The target was the exocyst complex component Sec3 C-terminal domain-containing protein from Pentapetalae.

Target sequence: MQQFERLFQFARRIEDLMFTITPEEIPFQIGLSKVDLRKVIKSSLSGVDKSITAMYKKIQKNLTSEELLPSLWDKCKTEFLDKYDSFAQLVAKVYPSETIPAVSEMRDLLASM

Starting minibinder sequence: MSKAARKLIELFDLFQARLYALLIRRLKKSKSEEEKEDAYFLYRIILGLFAEIWDKYVSEAIEEEKEMENS

The predicted pose of the binder on its target:
């Protein structure tokens, strides 16, 4: 699935530029404004509902063993929190007017799951 | 459907329910239509990111299960 690849490339470009320019300068680069961020995110959301439906069907048809579930869930939670934290830190530095939930809120949301 | 499939679907449903509760709290704090639109946009971003990661590991688990059956 590559729906979020553009967002990851967007973030990587920012990280690379931060070796040479300040975070405050990033939104003034061509293609890296706050408006550009929102466009990339919106394009990344295309087809999410269909993807969730297809995923439910895939699980229903193919998954039979409970043995792999704890590992699957732990990997999913770990990667989500890691990616969310990286995204939230980047947004806080570069686009401070954007407010998003702290990673601690996401950790709490997933707690005991 | 299998017990395993039911458990995994229920976990994703629970995530969605908890994420929706977070959206509702944010909507209650919103003072303008712009802030409400931002809250819905944020909800969709988080759902989409989690769904993409979840789909990746679901696919890995299904493939790993098939490999165990073919040994």
């Amino acid at each position: 699935m590559q729906q979020f690849e553009r967002l990851f490339q967007f973030a990587r470009r920012i990280e690379d530029l931060m070796f040479t320019i300040t975070p405050e300068e990033i939104p003034f680069q061509i293609g890296l404004s706050k408006v550009d961020l929102r466009k990339v995110i919106k394009s990344s959301l295309s087809g999410v509902d269909k993807s969730i439906t297809a995923m439910y069907k895939k699980i229903q048809k193919n998954l039979t063993s409970e043995e792999l579930l704890p590992s699957l869930w732990d990997k999913c939670k770990t990667e989500f929190l890691d990616k969310y934290d990286s995204f939230a830190q980047l947004v806080a530095k570069v686009y401070p007017s954007e407010t998003i939930p702290a990673v601690s809120e996401m950790r709490d949301l997933l707690a005991s799951m | 459907m299998s017990k395993a499939a039911r458990k995994l679907i229920e976990l994703f449903d629970l995530f969605q329910a908890r994420l929706y509760a977070l959206l509702i709290r944010r909507l209650k704090k919103s003072k303008s239509e712009e802030e409400k639109e931002d809250a819905y946009f944020l909800y969709r971003i988080i759902l989409g990111l989690f769904a993409e990661i979840w789909d990746k590991y679901v696919s890995e688990a299904i493939e790993e299960e098939k490999e165990m059956e073919n040994s």

All structures and effects on binding described here were computed predictions, not measurements.

The first substitution, E52M, probably made no difference to predicted binding. Glu52, in the binder's second helix, had rested against target Met1 and Phe4 and hydrogen-bonded to the Phe4 backbone. Methionine gave up that bond and reached target Phe8, which binder Leu49 ceased to touch. The starting design remained the incumbent.

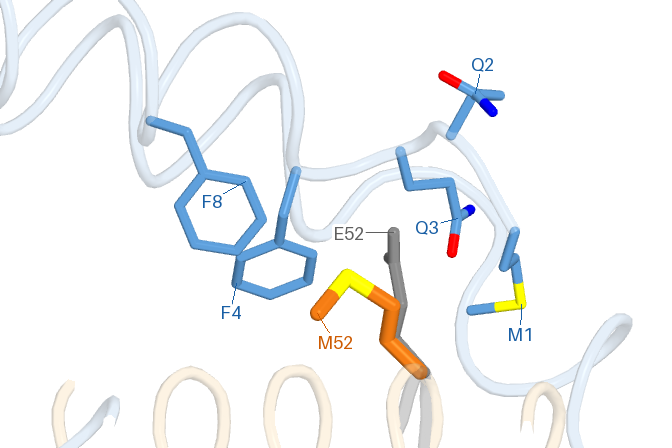
E52M beside target Met1, Phe4 and Phe8, with the old side chain gray, the new one orange and target residues blue. Each close-up shows one of several predicted models, with close polar atoms joined by dashes; the text counts only contacts that most of the models share.

For D38Y, also in the second helix, the computed verdict was neutral. Aspartate had formed a salt bridge with target Arg38, whereas tyrosine lay against Arg38 and Ile41 and hydrogen-bonded to Glu98. Binder Phe41 lost its contacts with Arg38 and Ile41, so one ring may simply have replaced another.

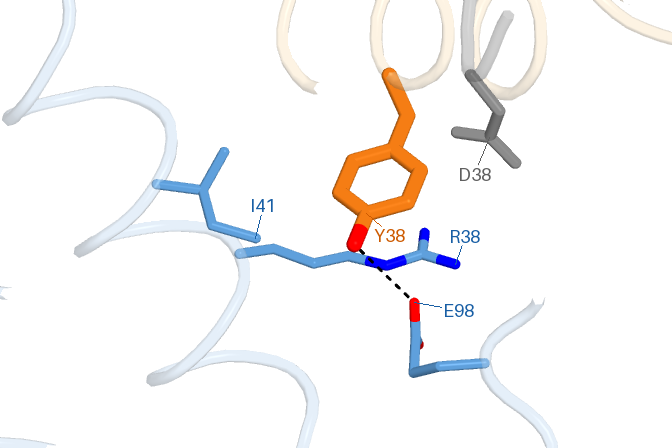
D38Y with target Arg38, Ile41 and Glu98.

Predicted binding strength for the L42W mutant seemed higher than for the incumbent. Leucine at this second-helix position had touched only Ile100 and Pro101 in a target loop. Tryptophan kept both and extended to Glu98, Thr99 and the helical Phe87, suggesting that its broad indole ring covered a surface too wide for leucine. This mutant became the incumbent.

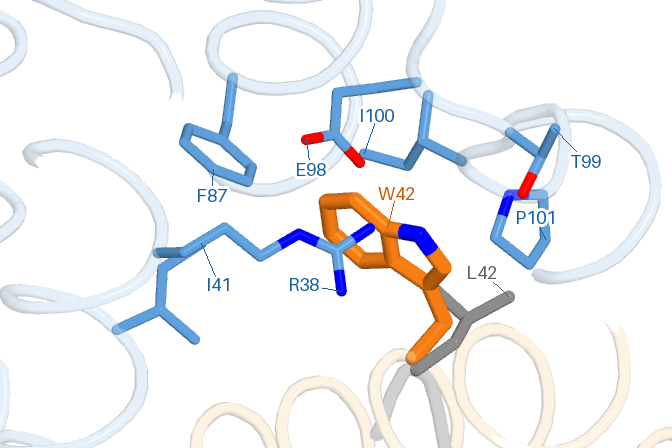
L42W with target Phe87 and the loop from Glu98 to Pro101.

Repeated on the Trp42 background, E52M again appeared to leave modelled binding unchanged. Here glutamate had contacted target Met1 through Phe4, bonding to the backbones of Gln3 and Phe4. Methionine exchanged those bonds for nonpolar contact with Met1, Phe4 and Phe8, apparently an even trade.

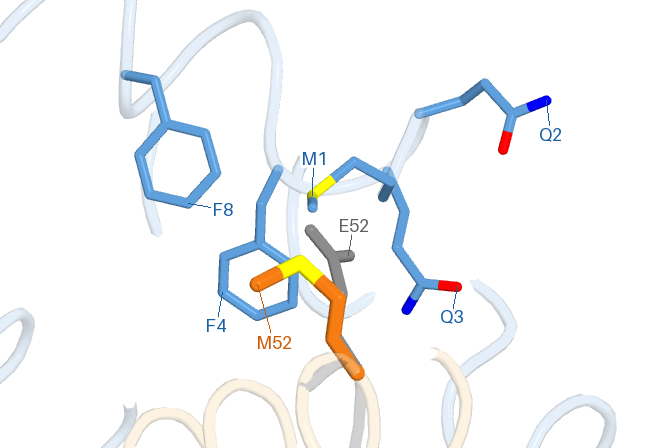
E52M with target Met1, Gln2, Gln3, Phe4 and Phe8.

D13N, in the first helix, was assessed next and predicted to be neutral. Asparagine preserved the hydrogen bond that aspartate had made to target Tyr56, consistent with a hydroxyl group that needed a polar partner but no charge.

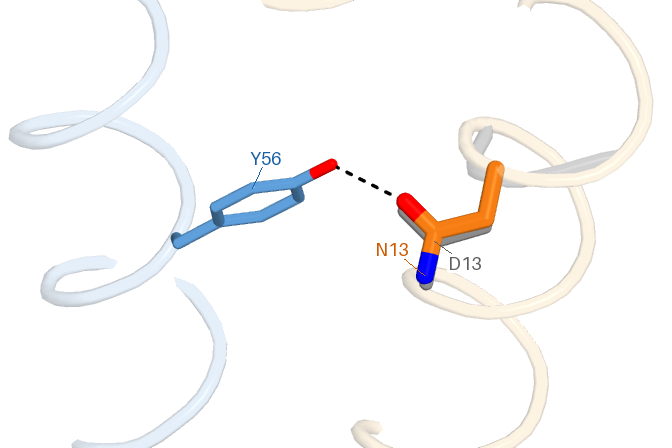
D13N with target Tyr56.

The expected affinity of the F15I mutant was level with the incumbent's. The first-helix phenylalanine had met target Phe80 and Leu110, while isoleucine met Trp73 and Met113 instead. Binder Leu11 also reached Met113, and the new hydrophobic contacts plausibly offset the old.

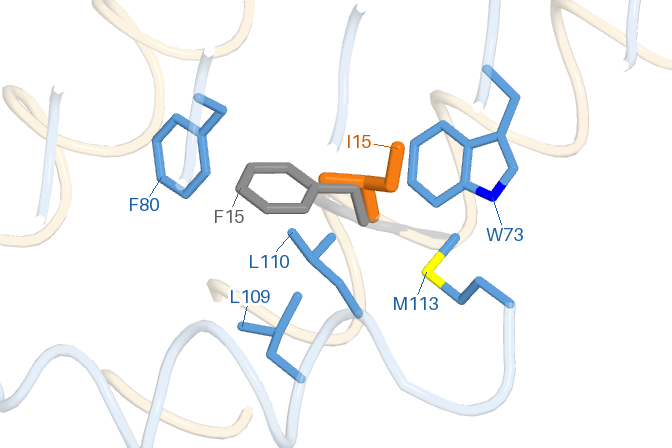
F15I with target Trp73, Phe80, Leu110 and Met113.

K7R probably had no effect on computed binding. Lys7, early in the binder's first helix, had lain against target Glu66 and Leu69 and formed a salt bridge with the former. Arginine retained only the Leu69 contact, which suggested that this ion pair contributed little.

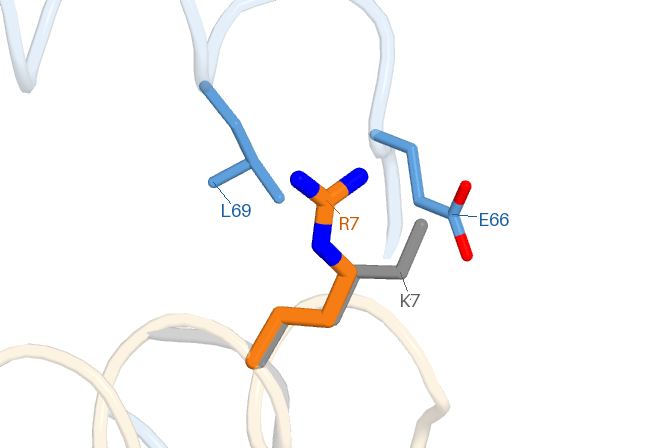
K7R with target Glu66 and Leu69.

Evaluation of E52I returned a neutral prediction. Like methionine, isoleucine contacted target Met1, Phe4 and Phe8 and forfeited glutamate's hydrogen bonds to the backbone. The target's amino-terminal region thus seemed to accept either a polar or a hydrophobic partner.

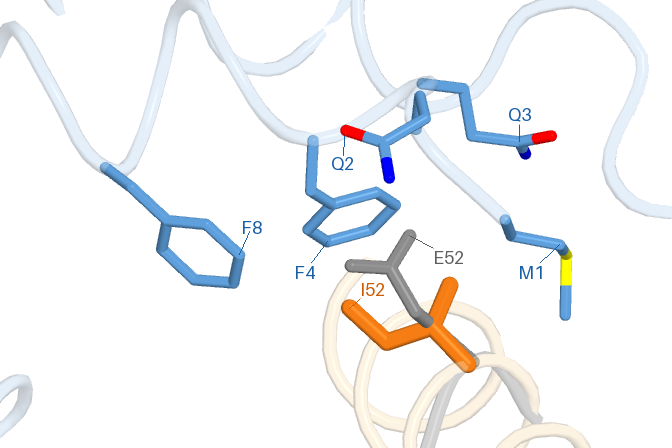
E52I with target Met1, Gln3, Phe4 and Phe8.

Modelled binding for the R44E mutant seemed to match that of the incumbent. At this second-helix position, arginine and glutamate both leaned on target Leu45, presumably through their methylene groups. The starting design's salt bridge from Arg44 to target Asp49 was already absent in the incumbent, perhaps explaining why charge reversal was tolerated.

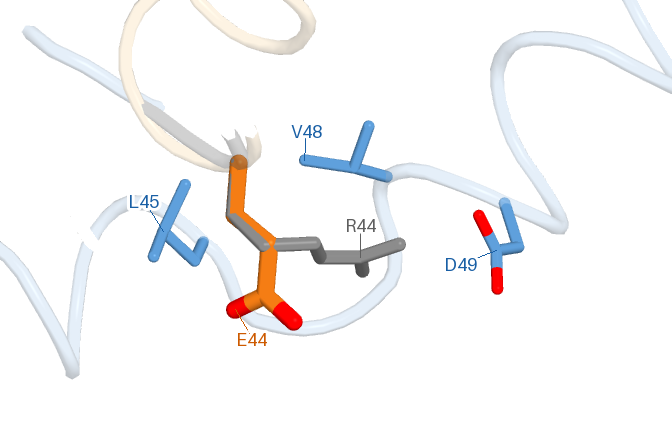
R44E with target Leu45, Val48 and Asp49.

K56R, in the second helix, was predicted to make no difference to binding. Arginine maintained lysine's salt bridge to target Glu79 but came close to the like-charged Lys83. Neither this nor the loss of a few contacts elsewhere carried an evident cost.

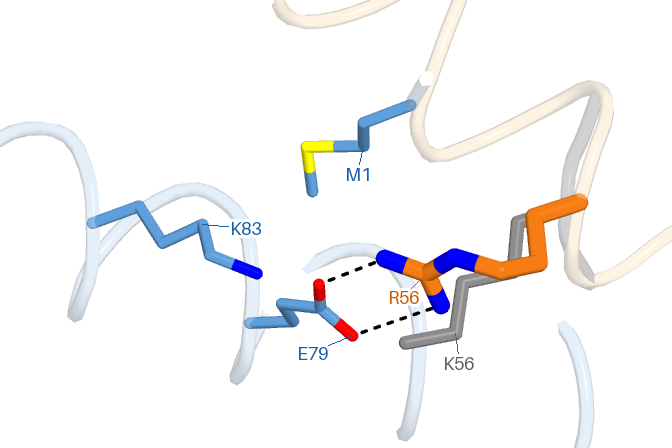
K56R with target Glu79 and Lys83.

The computed verdict on F50W was neutral. Phe50, in the binder's second helix, had sat against target Trp73, Cys76 and Phe80. The larger ring kept both aromatic neighbours and exchanged Cys76 for Leu110, so the extra bulk appeared to shift the packing without improving it.

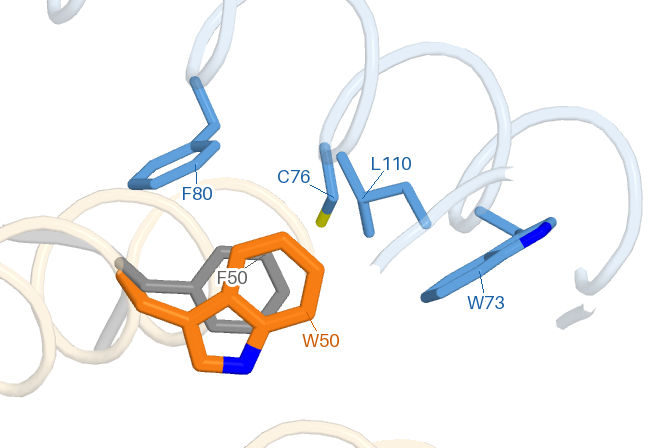
F50W with target Trp73, Cys76, Phe80 and Leu110.

Predicted affinity for the M68E mutant was about equal to the incumbent's. Methionine, near the binder's carboxyl end, had only grazed target Glu67. Glutamate placed a like charge beside that residue, but solvent may have screened the repulsion at so peripheral a site.

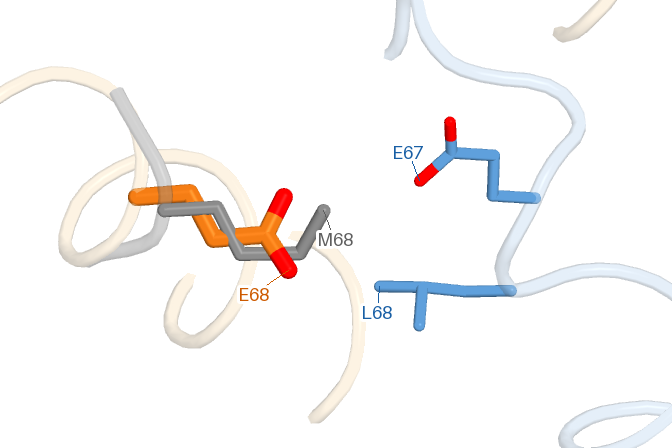
M68E with target Glu67 and Leu68.

E60N probably left modelled binding as it was. This second-helix glutamate had made only marginal contact with target Lys75, and asparagine had no consistent partner. A salt bridge appeared elsewhere, between binder Arg26 and target Glu105, without evident benefit.

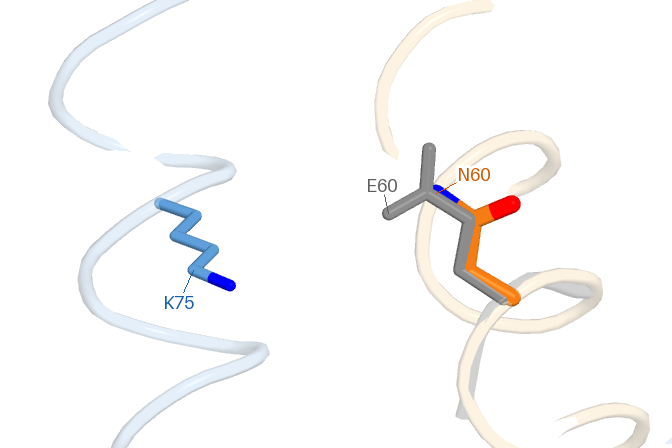
E60N with target Lys75.

When F50M was assessed, the prediction was neutral. Of phenylalanine's target partners, methionine kept Phe80 and lost Trp73 and Cys76. Binder Arg18 gained a hydrogen bond to target Ser112, but the contacts did not clearly explain why the reduced packing was tolerated.

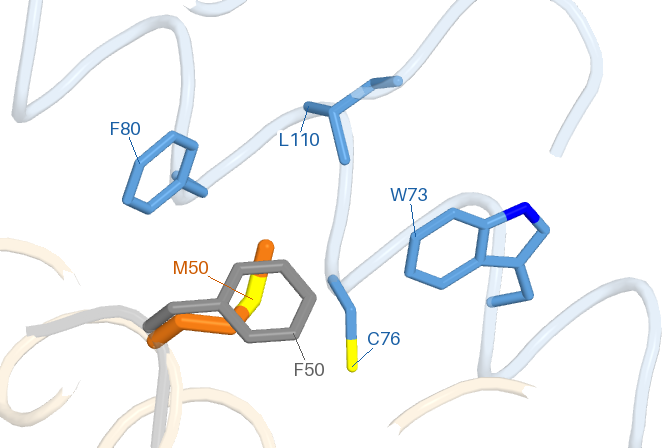
F50M with target Trp73, Cys76 and Phe80.

Computed binding strength for the A5L mutant seemed lower than for the incumbent. Alanine, near the start of the first helix, had fitted against target Ile59, and leucine additionally reached Leu63. However, binder Ser2 lost its hydrogen bond to the Leu63 backbone, while binder Ala4 and Lys7 lost their packing against Leu63 and Glu66, respectively. The larger side chain may have pushed this end of the binder off the target loop. Because both packing losses also occurred in the neutral Phe50 mutants, the hydrogen bond was the more distinctive casualty. The substitution was not retained.

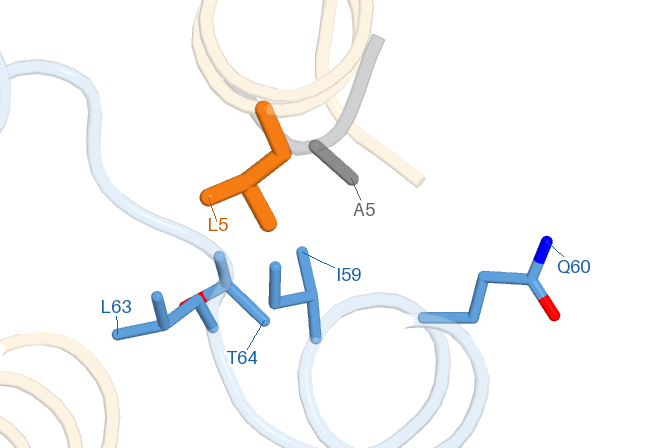
A5L with target Ile59, Gln60, Leu63 and Thr64.

I45A probably improved predicted binding. Isoleucine in the second helix had pressed against target Ile41 and Leu45, whereas alanine merely brushed these residues and Phe4. Binder Arg44 also lost contact with Leu45, but Trp42, one turn from the substitution, gained contact with target Ile41 and a hydrogen bond to Glu98. Removing bulk may therefore have let the indole seat more fully. This mutant, which retained L42W, became the incumbent.

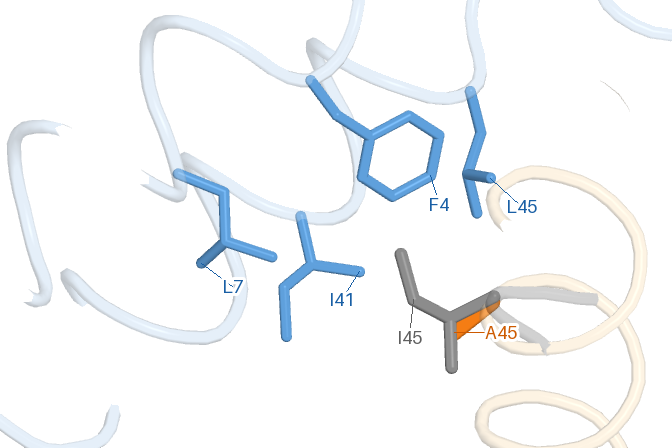
I45A with target Phe4, Leu7, Ile41 and Leu45.

For I9V, the modelled outcome was neutral. The first-helix isoleucine had touched target Tyr56, Ile59 and Gln60. The shorter valine lost Gln60, and binder Leu8 lost target Leu63, but the remaining hydrophobic packing apparently sufficed.

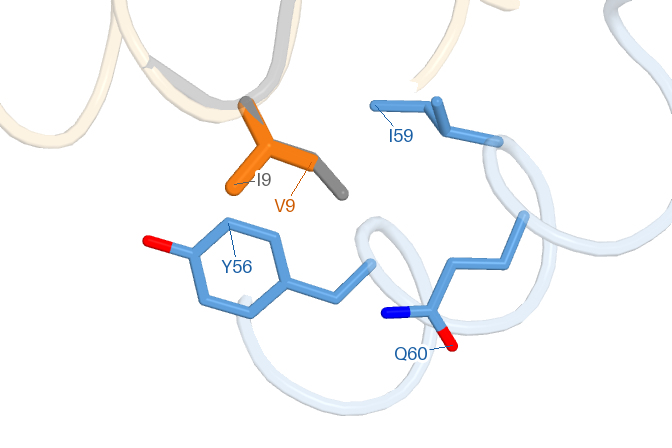
I9V with target Tyr56, Ile59 and Gln60.

Expected binding strength for the D55Y mutant seemed level with the incumbent's. The second-helix aspartate had contacted target Met55 and formed a salt bridge with Lys58. Tyrosine kept the Met55 contact and reached target Met1, possibly compensating for the lost ion pair.

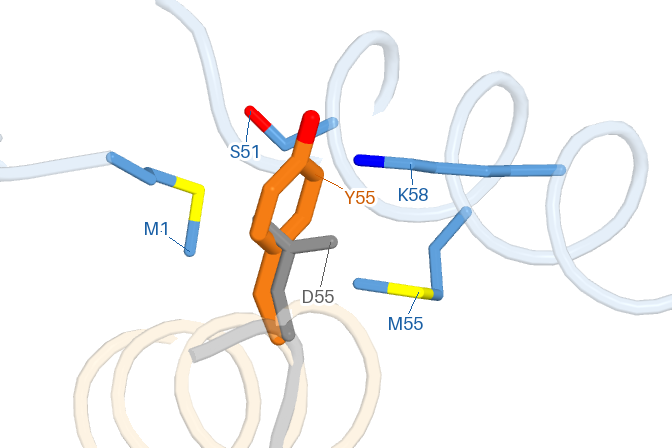
D55Y with target Met1, Met55 and Lys58.

The best design overall carried L42W and I45A. It ranked far above the starting design in predicted binding, and its interface was modelled with confidence.

Final sequence: MSKAARKLIELFDLFQARLYALLIRRLKKSKSEEEKEDAYFWYRAILGLFAEIWDKYVSEAIEEEKEMENS

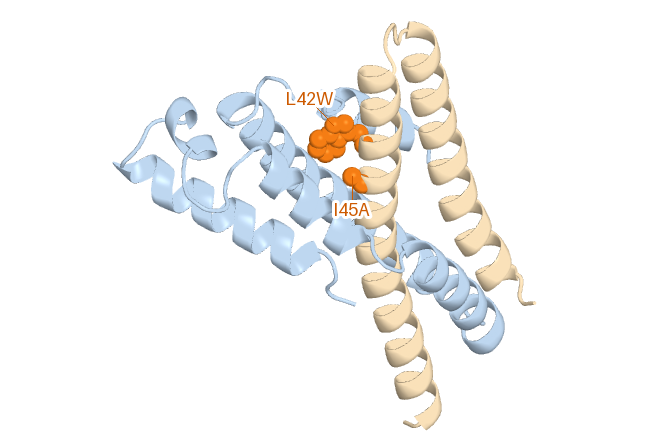
The final complex, with the target pale blue, the binder pale orange, and binder Trp42 and Ala45 as orange spheres.

Taken together, the predictions favored a binder presenting a hydrophobic face across two helices. In the first, Leu8, Ile9 and Phe12 covered the target surface around Tyr56 and Ile59. In the second, Ile46, Leu49, Phe50, Ile53, Trp54 and Tyr57 covered the surface around Trp73, Cys76 and Phe80. Polar anchors included binder Ser2 and Glu65, bonded to the target loop from Leu63 to Ser65, and binder Arg18, bonded to the backbone near the target's carboxyl end. Most of these positions were never varied, so their importance was inferred from contacts alone.

The clearest preferences concerned size. The predictions favored a large aromatic side chain at binder position 42, facing target Phe87 and the loop from Glu98 to Pro101, and a small one at position 45, although alanine there was examined only alongside Trp42. They also favored keeping position 5 small, with leucine the substitution to avoid. Binder positions 9, 15 and 50 accepted other hydrophobic residues, and position 52 accepted either glutamate or a nonpolar side chain. Altering the charged residues at positions 7, 13, 38, 44, 55, 56 and 60, or adding a charge at 68, offered no predicted advantage in the mutants examined.